Today's target is chloramphenicol acetyltransferase, a bacterial enzyme that inactivates the antibiotic chloramphenicol by acetylating it. The binder is a 63-residue minibinder. Everything here, structures and outcomes alike, is computed by a structure prediction model; no experiment has tested any of it.

Target: MDNSFYSRDELAGLGLKSYGENVLISRFARLYSPGTIEIGSHVRIDDFCILSGTIKLGSHIHISAYCALYGKFGIVMEDYSGLSPRCTVFSATDDFSGDYLIGPMVDESLTNVTGGEVRIGRYSQLGAGCVVMPKVKIGEGVALGAMSLVLKDIDPWKIYKGIPATHHKDRSRKMLDFLR

Starting design: SDQLTPEQVQQTIDEIRQKAAQARATGDEELELNLKMQIIELIDWLEIYNDEFDADAMFDEIS

This is the structural model for those sequences.
Amino acid sequence: MDNSFYSRDELAGLGLKSYGENVLISRFARLYSPGTIEIGSHVRIDDFCILSGTIKLGSHIHISAYCALYGKFGIVMEDYSGLSPRCTVFSATDDFSGDYLIGPMVDESLTNVTGGEVRIGRYSQLGAGCVVMPKVKIGEGVALGAMSLVLKDIDPWKIYKGIPATHHKDRSRKMLDFLR
Amino acid sequence: SDQLTPEQVQQTIDEIRQKAAQARATGDEELELNLKMQIIELIDWLEIYNDEFDADAMFDEIS
């Protein structure tokens, strides 16, 4: 089967901090600072993803095409979590108040980049086009509707959606029985 | 609206369940898990966008 994934030998040469068994990373994905990226087993990262900085992926994770994980201050995705296409996860943000300059092409002393670790809990699935802001902890078993903007922590086994994302309803825990 | 009908969702789930059963019969545990996760994505979509949908009942039926 023809595919875009790195071969076993190529994967070993990428400089990842660690990775387990059955790790499939597209050649069209871009890894920045791979020495700070840890990956468990049974992980697939599709075309045109950006993974940058400190990132820890558990096992049984699918990161669909066009996702961007900006891990300057850390991103953790726990086992069985997943990103649908075009999700963006920010562990850092510029200050848009108007009091500071923005972006990497100005003197850093004139900027105010802040942030903190983002965590995406076990069994959580983000719908296509979701955006997660710094410091957010998404609990276990969360489902996010497409195009949601997550500004705040989400308690376990909830469904959120919208811009900004708000609580919709409880998520069925019976998916765990079905998986058995 | 352009929402999937219950019949369309059920037919799609049934098709994926058949493929998952085949994967299980041949010992392809990773394919079986992948196919079950696809079913869960369909159920999630309905839970999110169909206020009348009962995900617990659906999982009881297909488990």

How does the starting design sit? It has three helices, and the second and third face the target. In helix 2, Lys36, Ile39 and Ile40 lie against the target's C-terminal helix, around Phe178, and Met37 rests on Leu179. Further along, Asp44 forms a salt bridge with the target's Arg171, Glu47 and Ile48 lie along the strand residues Ile159, Lys161 and His168, and Tyr49 hydrogen-bonds to the backbone of Ala146. In helix 3, Phe59 and Ile62 cover Phe178, while Asp56 and Asp60 sit by Lys174. We change this binder step by step, and "the reference" always means the best design so far.

## Position 63

Q: Ser63 is the binder's last residue, in a loose tail that only grazes the target's Phe178. Claim: the p.Ser63Asp variant is predicted to bind better than the reference. Agree or disagree?

A: Disagree; it is predicted to bind worse, so the reference stays as it was. Asp63 still makes only glancing contact, now with the target's Asp177 as well as Phe178. Elsewhere, the binder's Glu30 gains a hydrogen bond to His42, which evidently doesn't compensate. A likely reason is charge: the change places a negative side chain near a negative target residue.

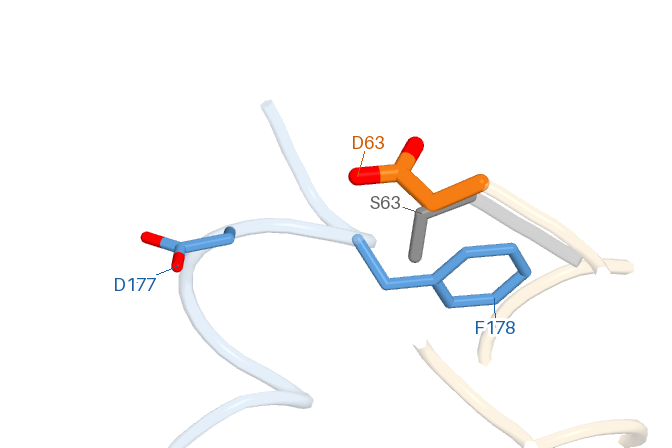
Close-up of p.Ser63Asp beside the target's Asp177 and Phe178, with the old side chain in gray, the new one in orange and the target's residues in blue. Here and below, any dashes link polar atoms that lie close in one sampled model; some don't hold up in repeat predictions, and the text doesn't count them.

## Position 36, histidine

Q: Lys36, in helix 2, lies against the target's Phe178 and hydrogen-bonds to that residue's backbone. Is p.Lys36His harmful or helpful to the predicted complex?

A: Harmful, and by a large margin in the prediction. The reference is kept. The model no longer finds a placement it trusts, so there are no new contacts to read. Histidine is shorter than lysine and mostly uncharged at neutral pH, so it probably can't do both of lysine's jobs here.

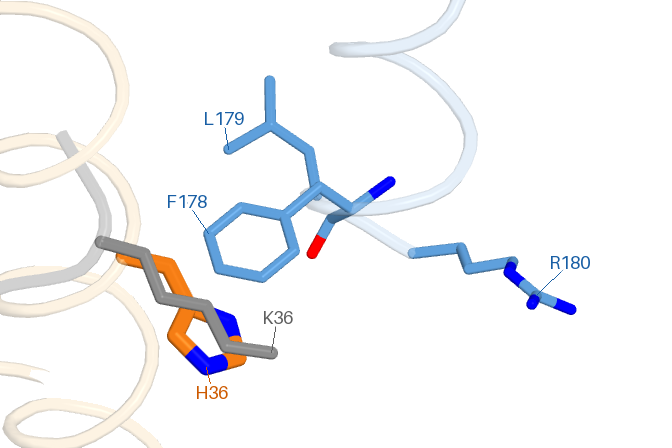
Close-up of p.Lys36His near the target's Phe178, Leu179 and Arg180.

## Position 36, tryptophan

Q: Take the same lysine, with the same two contacts to Phe178, and make it large and aromatic. Could I trouble you to assess whether p.Lys36Trp makes this a better or a worse binder, as predicted?

A: A much worse binder, according to the model, and the reference is unchanged. Once more the predicted pose is too uncertain to interpret. Tryptophan offers plenty of surface for Phe178, but it lacks lysine's charge and flexible chain. Size alone doesn't seem to be what this position needs.

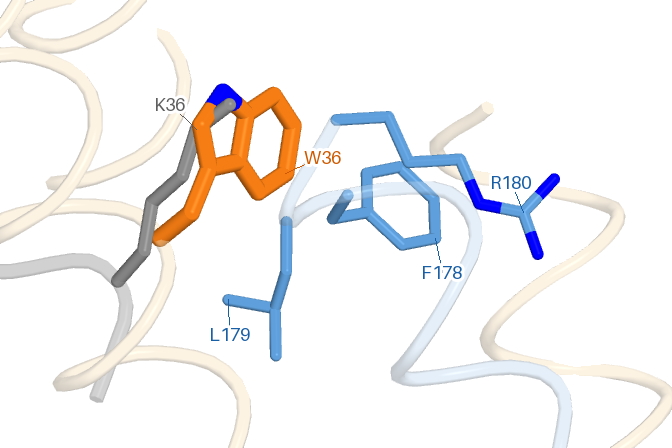
Close-up of p.Lys36Trp near the target's Phe178, Leu179 and Arg180.

## Positions 22, 45 and 47

Q: Here are three changes at once. Gln22 in helix 1 and Trp45 in helix 2 have no steady contact with the target. Glu47 in helix 2 touches Ile159, its side chain hydrogen-bonds to the backbone of Ser172, and its own backbone hydrogen-bonds to His168. Would the binder be predicted to bind better or worse after p.Gln22Glu/p.Trp45Ile/p.Glu47Ser?

A: Better, by the prediction, and this variant becomes the reference. Glu22 and Ile45 still have no steady target contact. Ser47 gives up glutamate's side-chain contacts, and its backbone now hydrogen-bonds to the target's Lys169. The listed contacts don't explain the gain, and with three changes made together, none can take the credit.

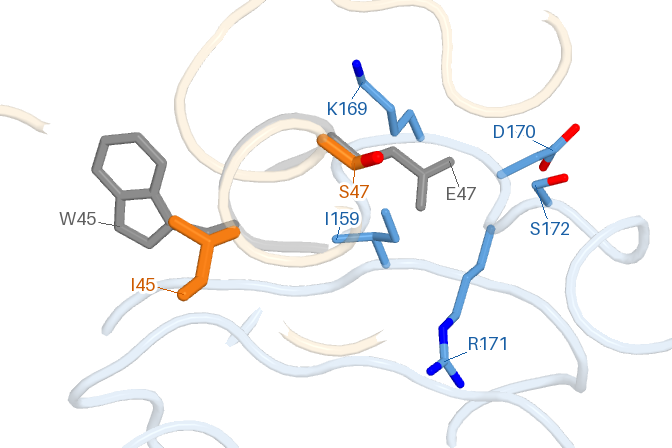
Close-up of p.Trp45Ile and p.Glu47Ser near the target's Ile159, Lys169, Asp170, Arg171 and Ser172.

## Position 34

Q: Asn34 is in helix 2 but has no steady contact with the target. Should p.Asn34Asp be avoided?

A: Yes; predicted binding drops sharply, and the reference stays. Asp34 has no steady target contact either, so the interface doesn't explain the result. The change adds a negative charge, which may matter within the binder itself, but that is only a guess. A residue away from the interface is not automatically free to change.

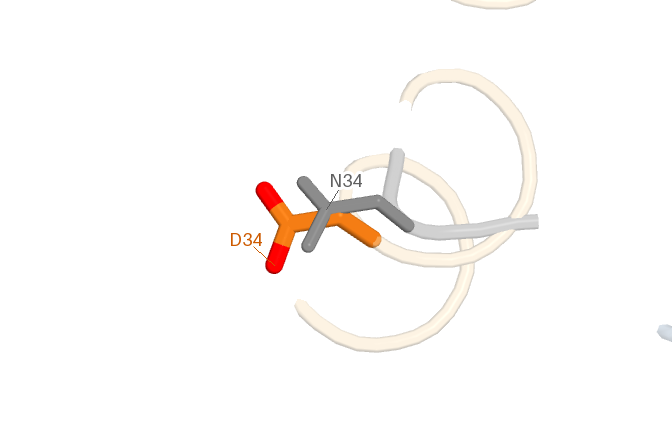
Close-up of p.Asn34Asp, with no target residue close enough to be drawn.

## Position 39

Q: Ile39, in helix 2, rests against the target's Phe178. What's the predicted effect of p.Ile39Val on binding?

A: Neutral. The variant is predicted to bind about as well as the reference, which is kept. Val39 still rests on Phe178, though the binder's Glu30 loses a hydrogen bond to the target's Asn22. Valine is slightly smaller than isoleucine but just as greasy and branched, which probably suffices here.

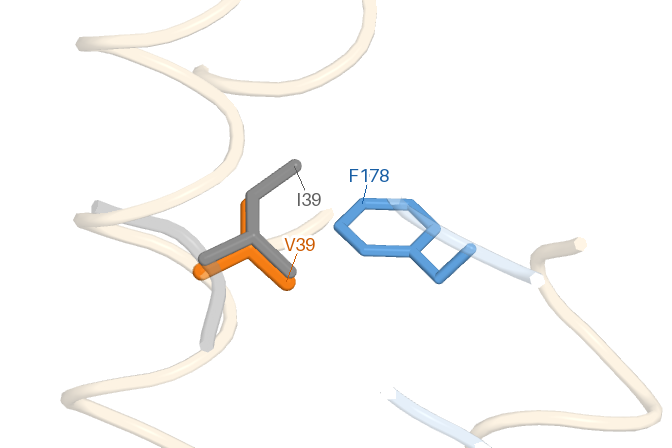
Close-up of p.Ile39Val against the target's Phe178.

## Positions 44, 51 and 63

Q: Asp44, in helix 2, holds a salt bridge with the target's Arg171. Asp51, in a loop, lightly brushes His168 and Lys169, and Ser63, in the tail, does the same to Asp177 and Phe178. Claim: the p.Asp44Glu/p.Asp51Glu/p.Ser63Ile variant is predicted to bind better than the reference. Agree or disagree?

A: Disagree; it is predicted to bind far worse, and the reference holds. The model can't settle on a reliable pose, so the fate of each contact is unknown. Both acidic residues keep their charge and grow longer, while the tail turns greasy. This variant alone can't say which change does the damage.

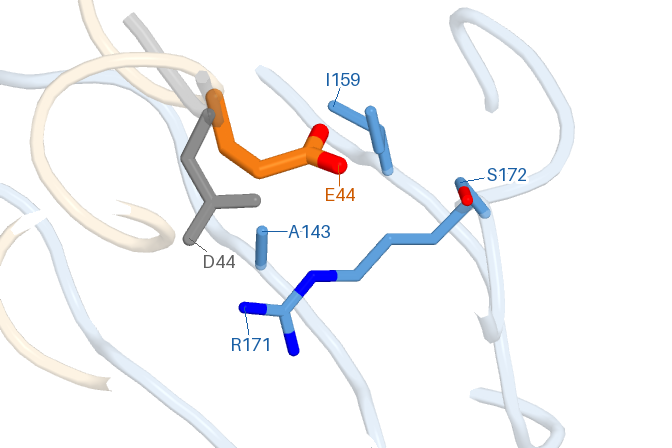
Close-up of p.Asp44Glu, from the triple change, near the target's Ala143, Ile159, Arg171 and Ser172.

## Position 44 alone

Q: Now make just one of those changes. Asp44 still starts from its salt bridge with Arg171. Is p.Asp44Glu harmful or helpful to the predicted complex?

A: Harmful, again by a large margin in the prediction, so the reference doesn't move. The pose is unreliable here too. This single change is enough for a large predicted loss. Because glutamate carries the same charge as aspartate, the likely culprit is its extra length.

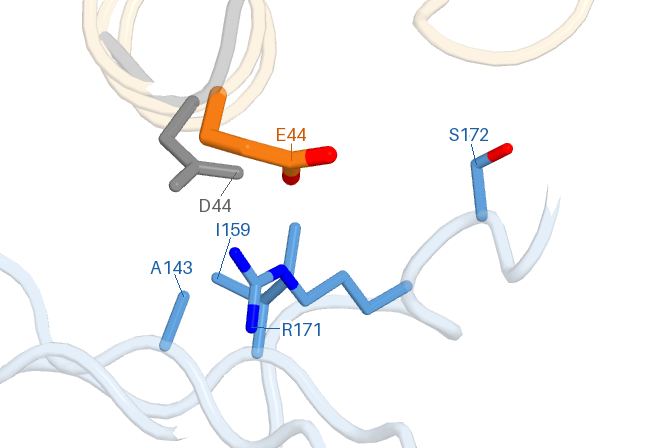
Close-up of p.Asp44Glu as a single change, near the target's Ala143, Ile159, Arg171 and Ser172.

## Position 13

Q: Ile13 is in helix 1, with no steady contact with the target. Could I trouble you to assess whether p.Ile13Lys is predicted to give a better or a worse binder?

A: A better binder, as predicted, and it becomes the new reference. Lys13 itself has no steady target contact. Elsewhere, the binder's Asp2 gains a salt bridge with the target's Lys161, while Glu30 loses its hydrogen bond to Asn22 and Leu33 its contact with His60. The new pairing of opposite charges may help, but how the change at 13 brings it about isn't clear.

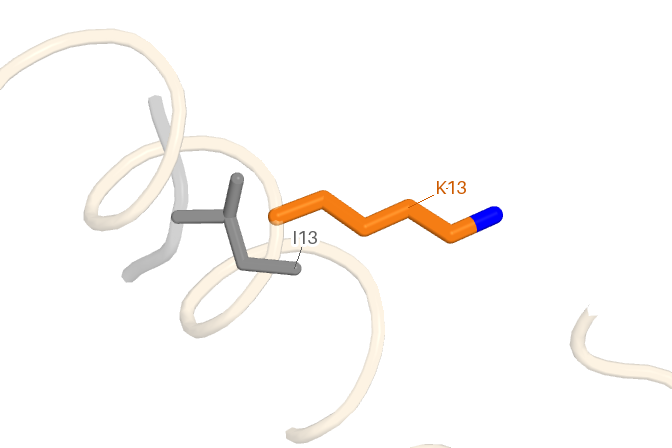
Close-up of p.Ile13Lys, with the old binder laid onto the new pose and no target residue close enough to be drawn.

## Position 30

Q: Glu30, early in helix 2, has no steady target contact in the current reference. Would the binder be predicted to bind better or worse after p.Glu30Asp?

A: Neither; predicted binding is about the same, and the reference is kept. Asp30 has no steady contact either. The change keeps the negative charge and only shortens the side chain, which probably matters little where nothing is being held.

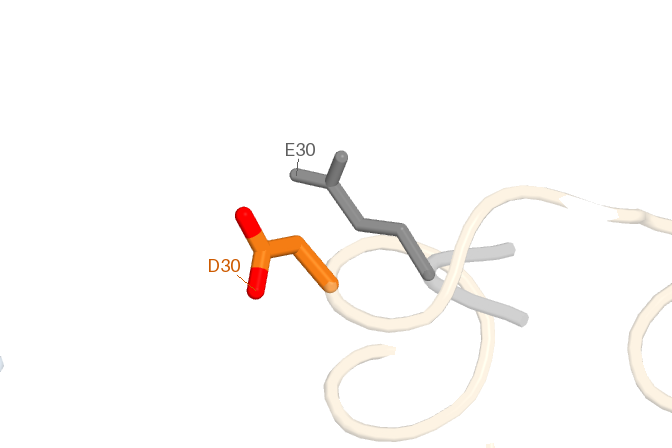
Close-up of p.Glu30Asp, with no target residue close enough to be drawn.

## Position 49, serine

Q: Tyr49, near the end of helix 2, uses its side chain to hydrogen-bond to the backbone of the target's Ala146. Should p.Tyr49Ser be avoided?

A: Yes, predicted binding drops, and the reference remains. Ser49 has no steady target contact. Lys36 gains a hydrogen bond to the backbone of Arg180, but the prediction is still worse overall. Serine is polar like tyrosine but much smaller, so it probably can't reach what tyrosine reached.

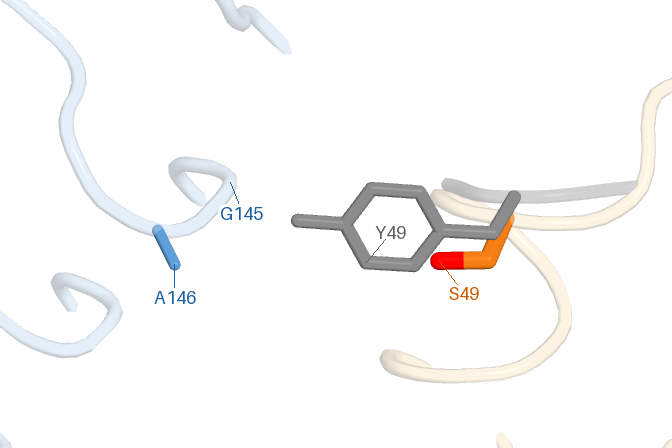
Close-up of p.Tyr49Ser near the target's Gly145 and Ala146.

## Positions 44, 49 and 55

Q: Asp44 holds its salt bridge with Arg171, Tyr49 its hydrogen bond to the backbone of Ala146, and Ala55, in helix 3, just grazes Ser172. What's the predicted effect of p.Asp44Glu/p.Tyr49Trp/p.Ala55Glu?

A: Negative, and strongly so in the prediction; the reference stays. Yet there are contacts to see. Glu44 keeps the salt bridge and touches Ala143, and Glu55 meets Arg171 and Ser172, with a side-chain hydrogen bond to the latter's backbone. Trp49, however, only skims Ala146 and Lys161. Losing tyrosine's hydrogen bond may contribute, but the three changes can't be separated here. Extra contacts don't guarantee a better prediction.

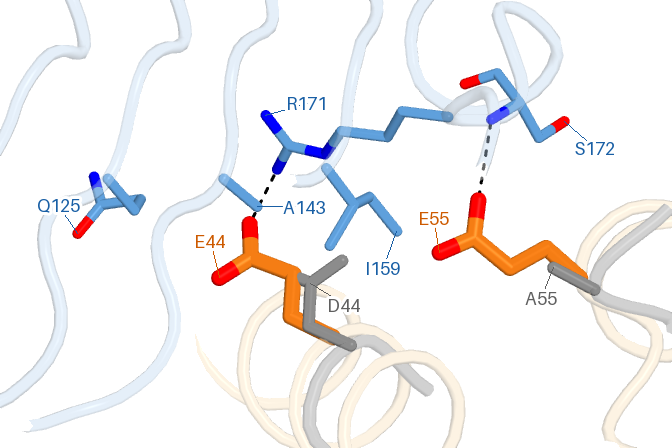
Close-up of p.Asp44Glu and p.Ala55Glu near the target's Gln125, Ala143, Ile159, Arg171 and Ser172.

## Position 29

Q: Glu29 is early in helix 2, without a steady target contact. Claim: the p.Glu29Pro variant is predicted to bind better than the reference. Agree or disagree?

A: Disagree; it's predicted to be about equal, and the reference is kept. Pro29 has no steady target contact either. Proline often disrupts the middle of a helix but is commonly tolerated near the start, which may be why it does no predicted harm here.

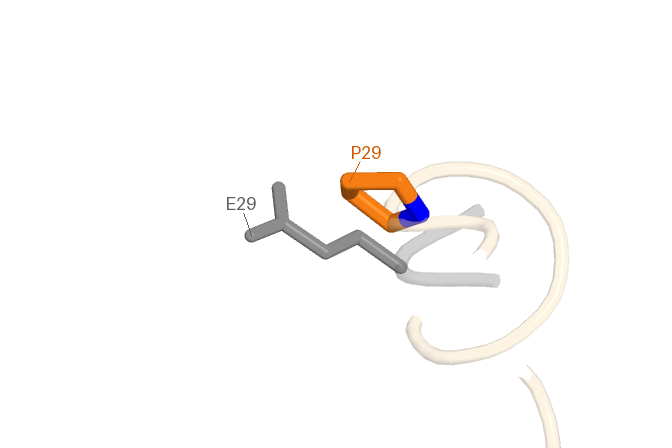
Close-up of p.Glu29Pro, with no target residue close enough to be drawn.

## Position 37

Q: Met37, in helix 2, rests on the target's Leu179. Is p.Met37Trp harmful or helpful to the predicted complex?

A: Helpful, by the prediction, and the variant becomes the reference. Trp37 still covers Leu179 and now also reaches Tyr80, Tyr123 and Met175. The likely reason is size and aromatic character: a broad, greasy ring system can cover several greasy and aromatic neighbors at once.

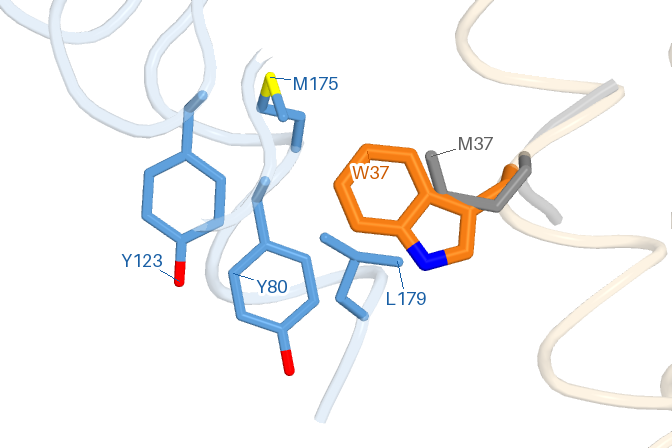
Close-up of p.Met37Trp among the target's Tyr80, Tyr123, Met175 and Leu179.

## Position 59

Q: Phe59, in helix 3, touches the target's Ser172, Lys174, Met175 and Phe178. Could I trouble you to assess whether p.Phe59Tyr is predicted to give a better or a worse binder?

A: Neither; it's predicted to stay comparable, and the reference is kept. Tyr59 touches the same four residues. The aromatic ring is retained, and the added hydroxyl apparently brings no clear gain or cost.

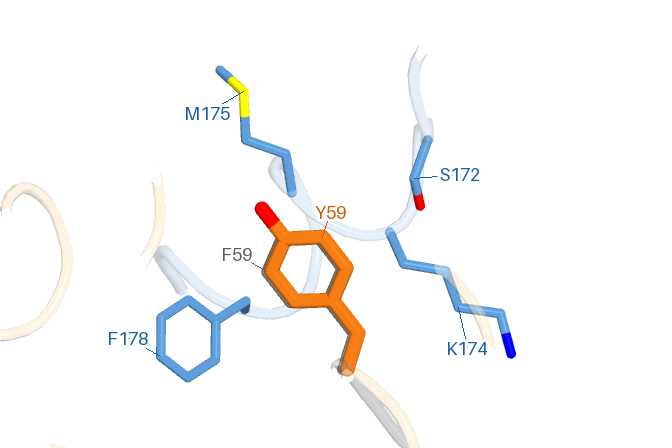
Close-up of p.Phe59Tyr near the target's Ser172, Lys174, Met175 and Phe178.

## The best design and what this target wants

The best design overall carries p.Ile13Lys/p.Gln22Glu/p.Met37Trp/p.Trp45Ile/p.Glu47Ser, and it is predicted to bind far better than the starting design.

Best design: SDQLTPEQVQQTKDEIRQKAAEARATGDEELELNLKWQIIELIDILSIYNDEFDADAMFDEIS

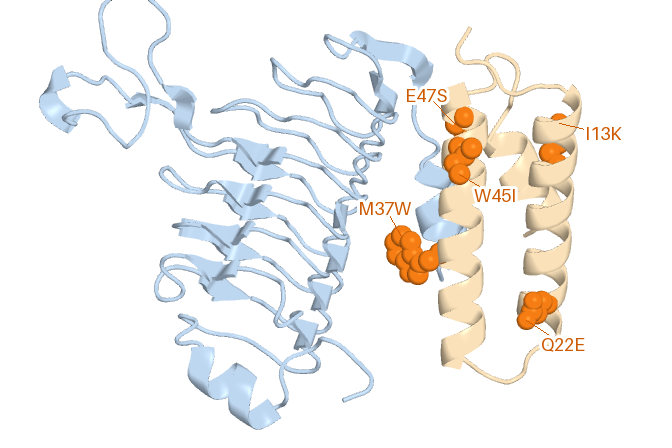
The whole final complex, with the target in pale blue, the binder in pale orange and the side chains that differ from the start as orange spheres.

So what do the predictions favor? Against the target's C-terminal helix, they favor a greasy face: a branched side chain at 39, where isoleucine and valine do equally well, an aromatic ring at 59, and a large aromatic at 37. Ile40 and Ile62 also cover Phe178, though neither was varied. Among these sits Lys36, where both replacements tried are predicted to be far worse.

Toward the target's basic residues, the predictions favor acids of the right size. Asp44 pairs with Arg171, and lengthening it to glutamate goes badly in every variant that includes it. Asp56 and Asp60 sit by Lys174, and Asp2 pairs with Lys161; none of these was varied. Tyr49 looks worth keeping for its hydrogen bond to Ala146: serine is predicted to be worse, while tryptophan was tried only alongside other changes. Serine at 47 belongs to a favorable trio, so its own share is unknown.

What should be avoided? Extra negative charge at 63 or 34, by these predictions, although the contacts don't explain the result at 34. Positions 29 and 30 tolerate the single changes tried. Position 13 shows that a residue without target contact can still shift the prediction, so judge the whole complex as well as the contact list.